# Minibinder mutants against a Lentzea 6-phosphogluconate dehydrogenase domain

Target, the enzyme's NAD binding domain: MSHDVIVIGLGDLGGAAAHRLAARGLRVLGLDSRSQAELPSSDDAFRAGADLRFEETVIDFHVEPSGTGARVLTRSSTHTAPLLVICAGSDARSLLL

Starting minibinder, 85 residues: SPDEIEADPDDYEPPPAGSKLAFLREVGESDEDFIDGMMRFYNLNRPAGPELLVIVVYPFADEAERAEFARRFKALGFIVIRFRR

Computed backbone of the complex, before any changes:
Amino acid sequence: MSHDVIVIGLGDLGGAAAHRLAARGLRVLGLDSRSQAELPSSDDAFRAGADLRFEETVIDFHVEPSGTGARVLTRSSTHTAPLLVICAGSDARSLLL
Amino acid sequence: SPDEIEADPDDYEPPPAGSKLAFLREVGESDEDFIDGMMRFYNLNRPAGPELLVIVVYPFADEAERAEFARRFKALGFIVIRFRR
């Protein structure tokens, strides 16, 4: 199953972003280390068909060597997509600095 | 920031196909305004077919922090786009 966009962070802003993207017909993968109960702002994205993975911590991202997208590494998996939306607060700073 | 290309969204020319693009939230920008800008940035670049589009929604504390992120993305080979107000 391929995804068009990965959204990192599913708080108020990430949930809204995932929702708007999914409503536009993109195959959205959303990732957040918190539980679904902690992230009520993600409910609209879920209802719009986004693939939401709770309790899945992002630890890094890289550009694919071919230049065809981003690779996102979590504690449990690796995911790829041509579009990456980074909505995590202090975690986003760690990933980029 | 010297690490960003300021673009007019009403007269936008996307970078070449295969480019890595980054779009950063403005300091103090409301959530609604940023999501609208993010969607506009996505739509404006869709026809050109960039290989990777990264949108950073982090609510930067000040211009210095935002500039640091822009510098890091540029060092990673991204063209960092900022819409003219």

The binder's first helix lay against a target helix bearing L13, A17, R20, L21 and R24. Its third strand paired with the target backbone from P82 to I86, and its second helix met target R93, L96 and L97.

All structures and outcomes here were predicted computationally, and binding was never measured. Each mutant was compared with the baseline, the best design so far, which at first was the starting sequence.

## The second helix and the patch at target V63

F73→V shrank a second-helix phenylalanine that rested on target L96. It was expected to hurt badly. The mutant could not be placed reliably on the target, suggesting that the ring helped seat this helix.

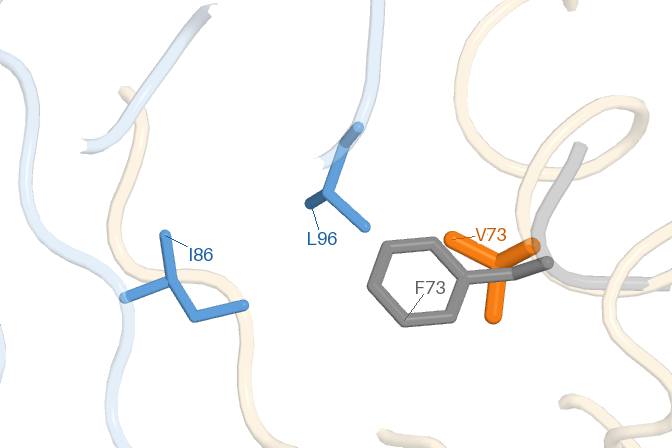
Binder F73→V near target I86 and L96, with the old side chain gray, the new one orange and target residues blue. Only one of the repeated predictions is pictured each time, with dashes for its possible hydrogen bonds; the discussion ignores those that don't recur across predictions.

F73→A cut the same ring beside target L96 back to a methyl group. This was expected to hurt, though less than valine. Alanine made no lasting target contact. Lost hydrophobic packing probably contributed in both mutants, but the contacts did not explain why the smaller residue cost less.

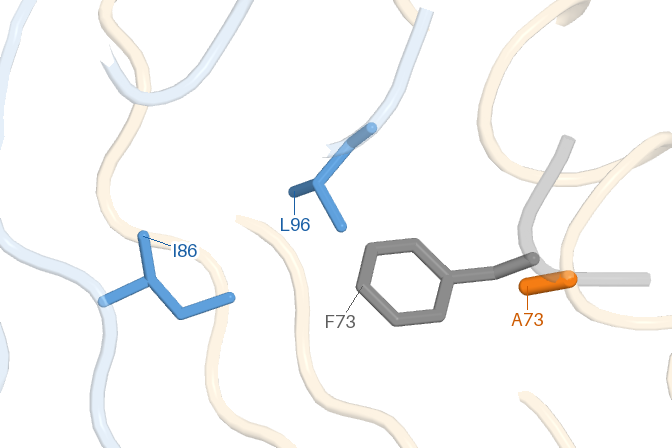
Binder F73→A near target I86 and L96.

K20→L replaced a second-strand lysine that only grazed target V63. The mutation was expected to hurt severely, and no dependable binding arrangement emerged. So faint a contact could hardly account for this; the lysine may have mattered to the binder's own fold.

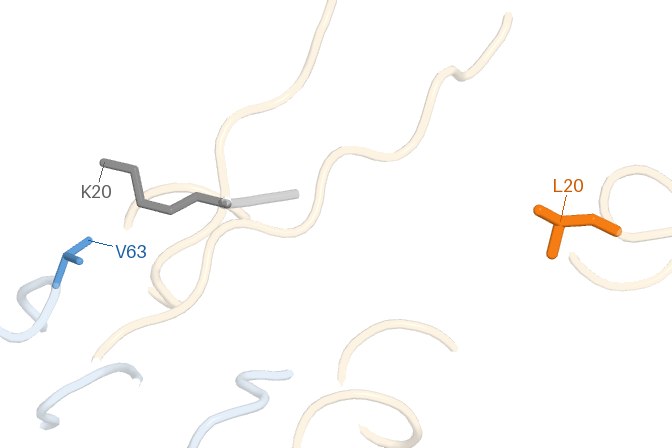
Binder K20→L, overlaid on the baseline pose, beside target V63.

## The two helices and the paired strand

M39→Q/R46→E altered the first helix, where M39 lay against target R20, L21 and R24 and binder R46 had no consistent partner. The pair was expected to hurt greatly. The binder's placement became uncertain, and this mutant alone could not show which mutation was responsible.

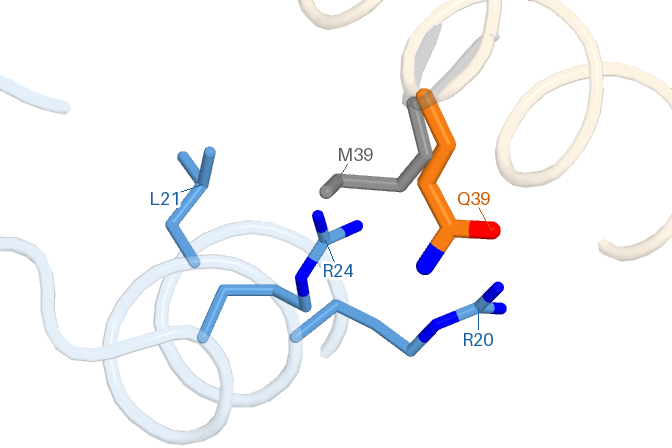
Binder M39→Q from the double mutant, overlaid on the baseline pose, with target R20, L21 and R24.

M39→Q alone changed the methionine touching target R20, L21 and R24 while keeping binder R46. It too was expected to hurt greatly, so glutamine was enough to unsettle the predicted complex. Its polar amide probably suited the leucine and the arginines' hydrocarbon stems poorly.

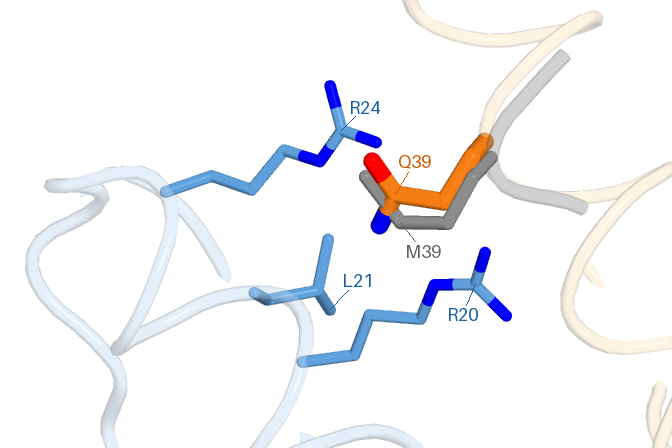
Binder M39→Q among target R20, L21 and R24.

F69→Y added a hydroxyl to a second-helix ring that contacted target R93 and L96. Little difference was expected, and the baseline stayed. Tyrosine kept the same partners, apparently with room for its hydroxyl.

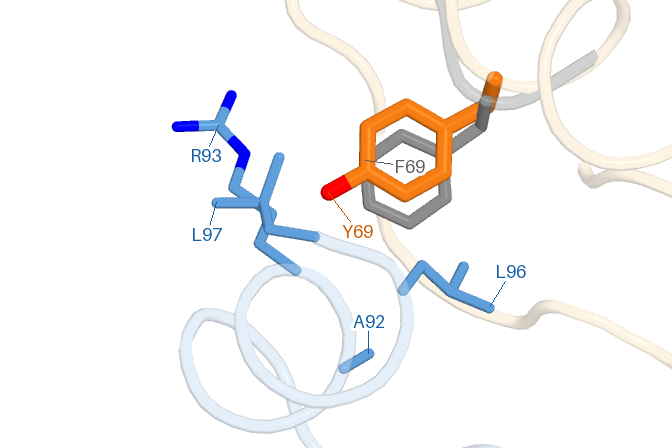
Binder F69→Y beside target A92, R93, L96 and L97.

L53→I/F73→V combined a strand mutation with the valine tried earlier. Binder L53 touched target L83 and formed backbone hydrogen bonds to P82 and L84, while binder F73 met target L96. Together the mutations were expected to hurt. All those contacts survived, though valine presumably filled less space than the ring. The penalty was milder than for F73→V alone, for reasons the contacts left unclear.

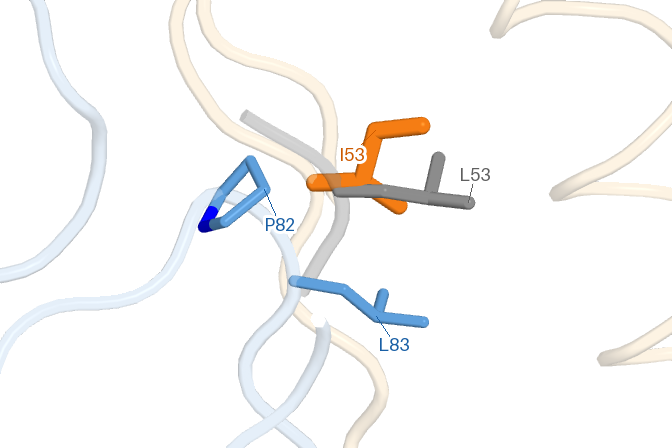
Binder L53→I beside target P82 and L83.

M38→S/V56→M changed a first-helix methionine lying on target A17 and L21 and a strand valine that brushed target I86. This combination was expected to hurt heavily. No convincing complex was predicted. Serine may have left a hydrophobic patch uncovered, or the new methionine may have crowded the strand; neither was tried alone.

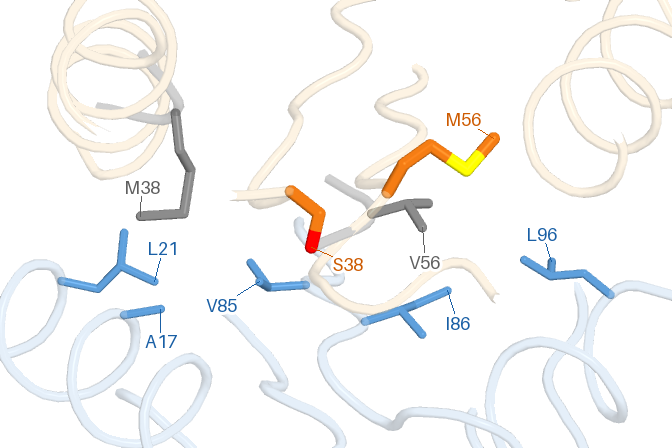
Binder M38→S/V56→M, overlaid on the baseline pose, with target A17, L21, V85, I86 and L96.

M38→Q put an amide in place of the methionine on target A17 and L21. The swap was expected to hurt. Glutamine held no steady contact there, implying that similar length could not make up for lost hydrophobic character.

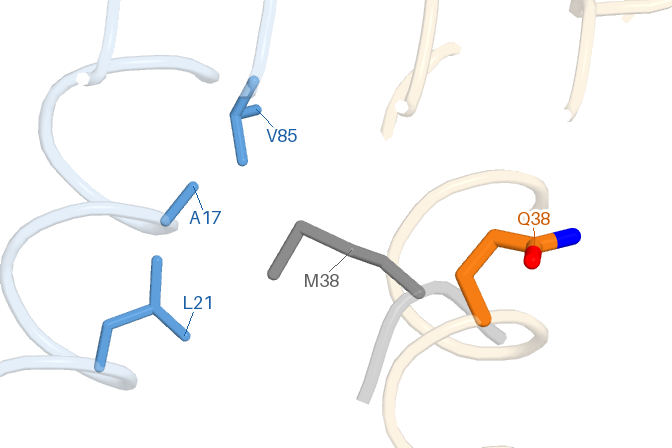
Binder M38→Q near target A17, L21 and V85.

I35→L moved the branch point of a first-helix side chain that touched target L13 and R20. It was expected to help greatly and became the baseline. Leucine kept those partners and also reached target A16 and A17, while binder E32 gained a salt bridge to target R20. Branching farther from the backbone generally suits a helix, and here it probably let the side chain settle over the small alanines.

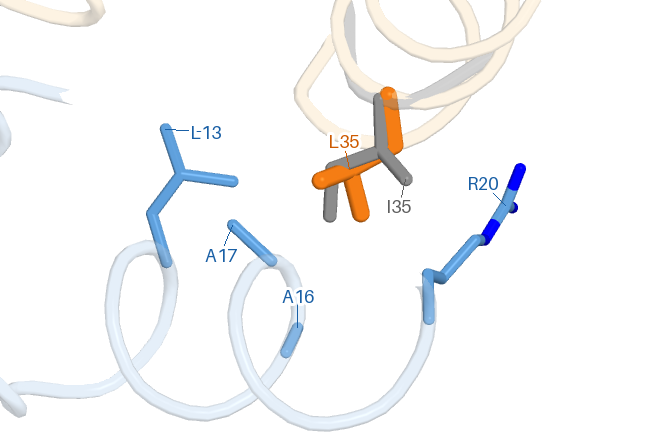
Binder I35→L with target L13, A16, A17 and R20.

Y42→M/L52→F was made on this L35 baseline. Binder Y42 had touched target L26 and L83, and binder L52 had covered target G69, A70 and P82. The double mutation was expected to hurt sharply. M42 kept target L83 but traded L26 for L21, and F52 retained the leucine's partners. Elsewhere, binder M38 gained target V85 and binder F69 lost target A92. Either substitution could have disturbed the fit.

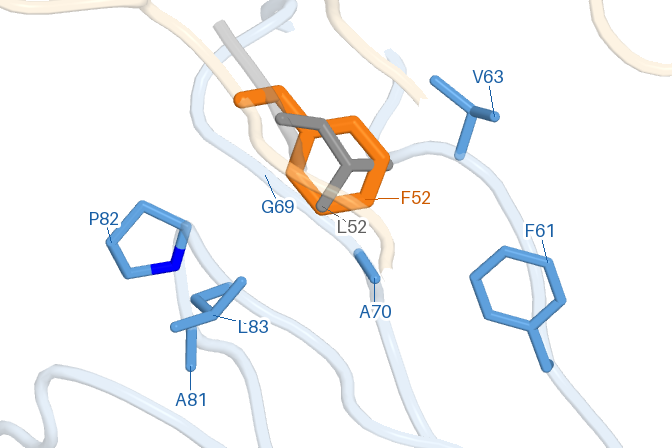
Binder L52→F near target F61, V63, G69, A70 and P82.

M38→I placed a branched hydrophobic residue where methionine met target A17 and L21. It was expected to hurt a great deal. Isoleucine found no stable partner, and the second helix also lost contacts: binder E68 with target R93 and L97, and binder F69 with target A92. Taken with the polar replacements, this suggested that position 38 needed both nonpolar character and flexible reach.

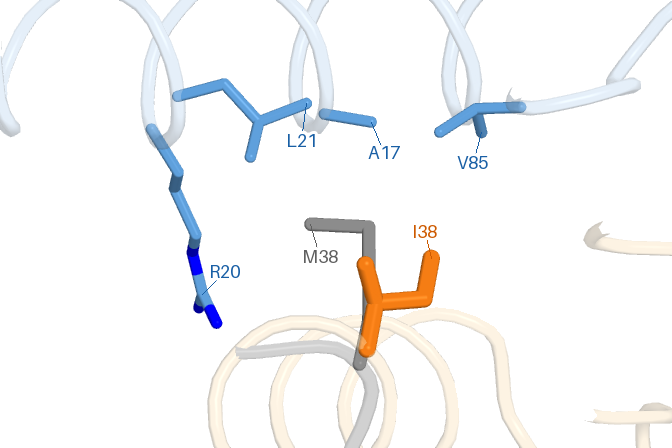
Binder M38→I near target A17, R20, L21 and V85.

F69→L removed a ring that, in this baseline, spanned target A92, R93, L96 and L97. The expected effect was about neutral, and the mutation was not kept. Leucine touched only target L96, and binder E68 lost its salt bridge to target R93. Neither the ring's wider coverage nor that bridge seemed essential.

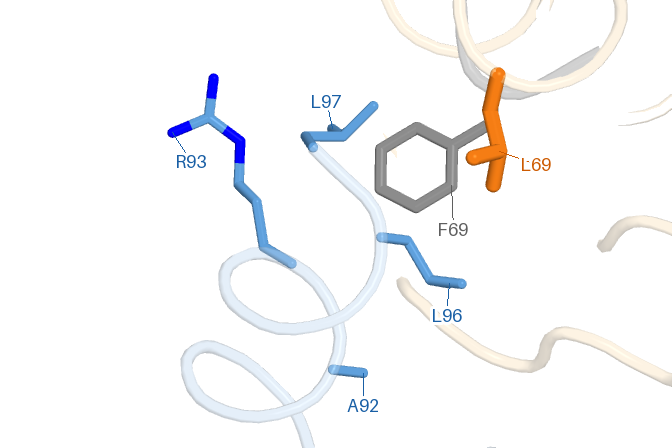
Binder F69→L beside target A92, R93, L96 and L97.

M39→R exchanged the methionine against target R20, L21 and R24 for arginine. This was expected to hurt severely. The binder had no well-defined position, plausibly because a positive charge now faced the target's arginines. As with glutamine, a nonpolar surface for target L21 had also been taken away.

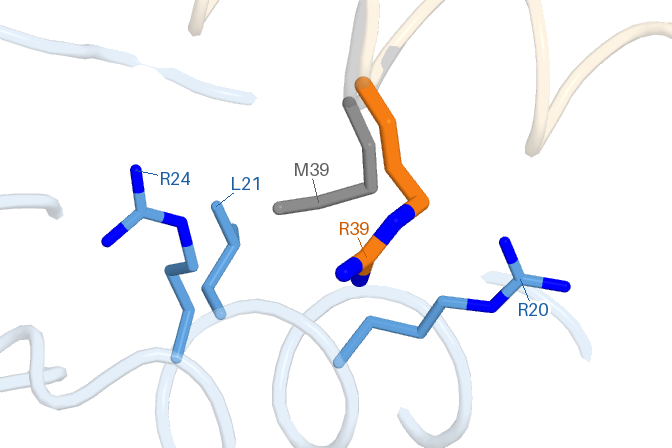
Binder M39→R, overlaid on the baseline pose, with target R20, L21 and R24.

## The strand's ends and the flanking helices

E51→H/L52→H changed the entry to the third strand. Binder E51 had touched target G67 and made a backbone hydrogen bond to G69, while binder L52 lay on target G69, A70 and P82. The histidines were expected to hurt badly. H51 merely skimmed target G67, as H52 did target P82. Target L84 now hydrogen-bonded to binder V54 instead of L53 and I55, suggesting that the strand pairing had slipped. Neither histidine could be singled out.

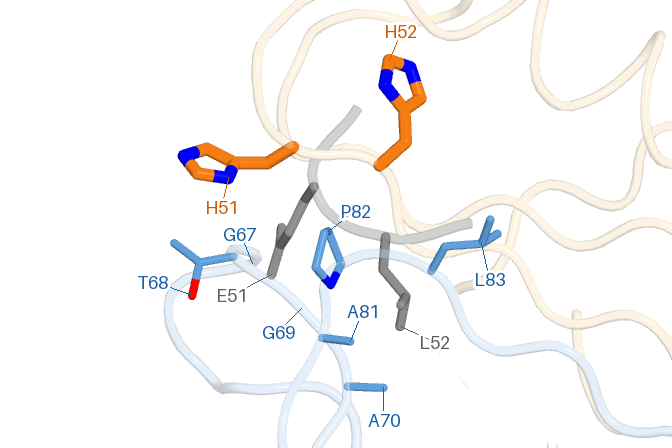
Binder E51→H/L52→H beside target G67 to A70 and A81 to L83.

E51→P/F69→V replaced the loop glutamate at target G67 and G69 and the ring over target A92, R93, L96 and L97. The pair was expected to help, and both were carried forward. P51 lightly touched target P82, and V69 met target L97. Binder Y58 gained target R93 and L96, and binder E65 gained target L97, although binder E68 lost its salt bridge. Proline may have stiffened the loop, or valine may have made room for Y58; their contributions were not separated.

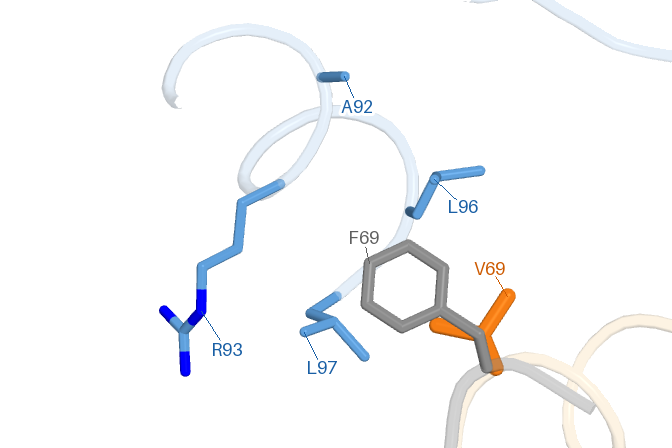
Binder F69→V beside target A92, R93, L96 and L97.

V57→G removed a side chain just past the strand, where valine contacted target L13 and C87 and made a backbone hydrogen bond to I86. Glycine was expected to help and joined the baseline. The hydrogen bond remained, binder F34 gained contact with target L13, and binder P51 reached target T68. A smaller, more flexible residue perhaps let the first helix settle more closely.

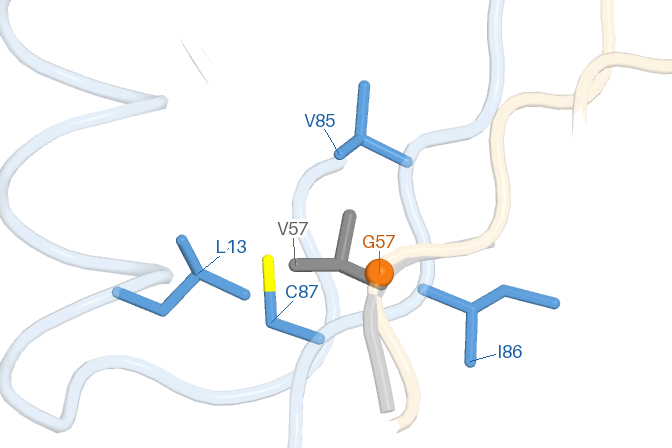
Binder V57→G with target L13, V85, I86 and C87.

Y42→V shortened the first-helix residue lying on target L26 and L83. No appreciable change was expected, so tyrosine stayed. Valine held only target L83, which suggested that the L26 contact was dispensable in this baseline.

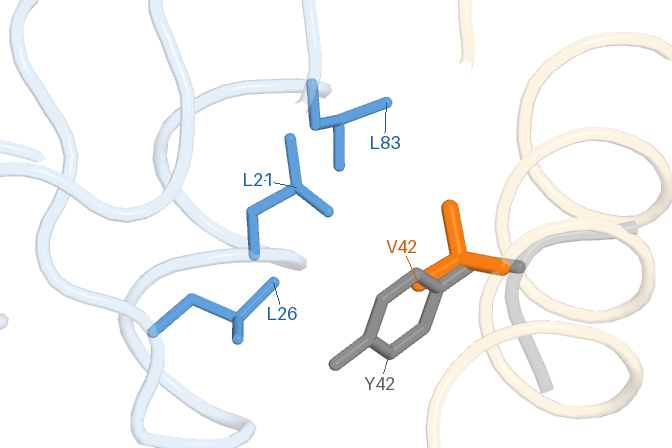
Binder Y42→V near target L21, L26 and L83.

V56→A/V69→Y changed a strand valine that now rested on target L96 and a helix valine touching target L96 and L97. The mutations were expected to hurt greatly. A56 formed a backbone hydrogen bond to target I86, Y69 kept only target L96, and the whole binder shifted. Binder D31 and F34 left target L13, and binder K20 left target V63; binder F23 moved onto target L13 and A17, and binder E32 formed a salt bridge to target R24. Tyrosine had been tolerated at position 69 before, hinting at a role for alanine, but that was in a different baseline.

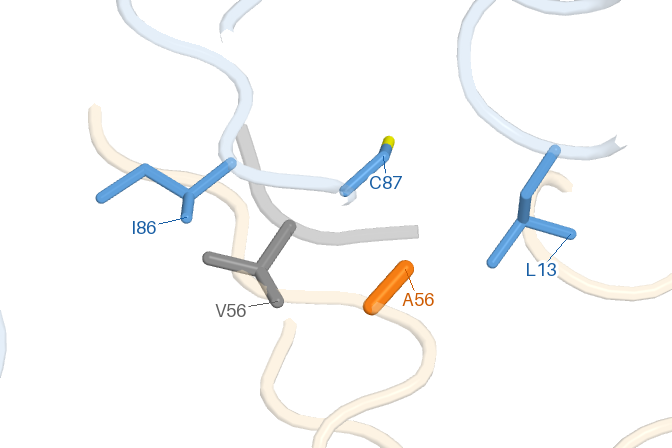
Binder V56→A, with the previous binder overlaid on the new pose, near target L13, I86 and C87.

## The whole interface

The best design carried I35→L/E51→P/V57→G/F69→V. Together these mutations were expected to help greatly relative to the start, and the interface was predicted with confidence.

Final sequence: SPDEIEADPDDYEPPPAGSKLAFLREVGESDEDFLDGMMRFYNLNRPAGPPLLVIVGYPFADEAERAEVARRFKALGFIVIRFRR

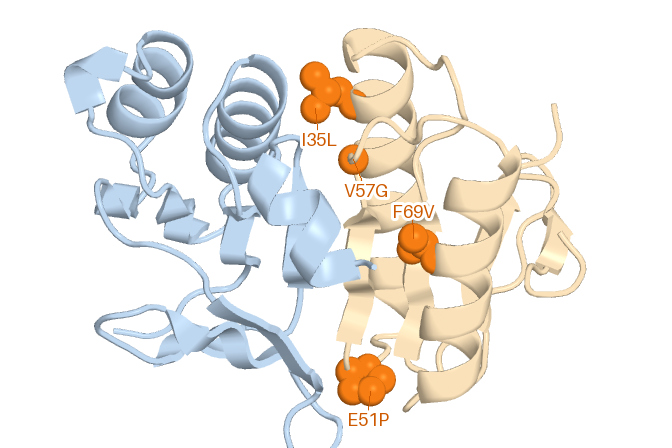
The final complex, with the target pale blue, the binder pale orange and side chains that differ from the start as orange spheres.

Against the target helix from L13 to R24, the predictions favored nonpolar side chains of particular shapes: leucine at binder position 35 and methionines at 38 and 39. Nearby, acidic binder E32 and D36 paired with target R20. Glutamine at either methionine, isoleucine at 38 and arginine at 39 were disfavored, whereas position 42 accepted tyrosine or valine.

Along the target strand, the favored design kept backbone hydrogen bonds from binder L53, I55 and G57 to target P82, L84 and I86. Glycine was preferred to valine at binder position 57, and proline at 51 was favored in combination with valine at 69. Every mutant that replaced binder L52 or V56 fared much worse, although each also carried another mutation.

Near target R93, L96 and L97, the predictions favored keeping binder F73 over a small replacement, with binder Y58 and E65 supplying further packing and a salt bridge. Binder position 69 accepted aromatic or aliphatic residues. Binder K20 was preferred to leucine despite its faint initial contact, a reminder that a residue's importance could not be read from its contacts alone.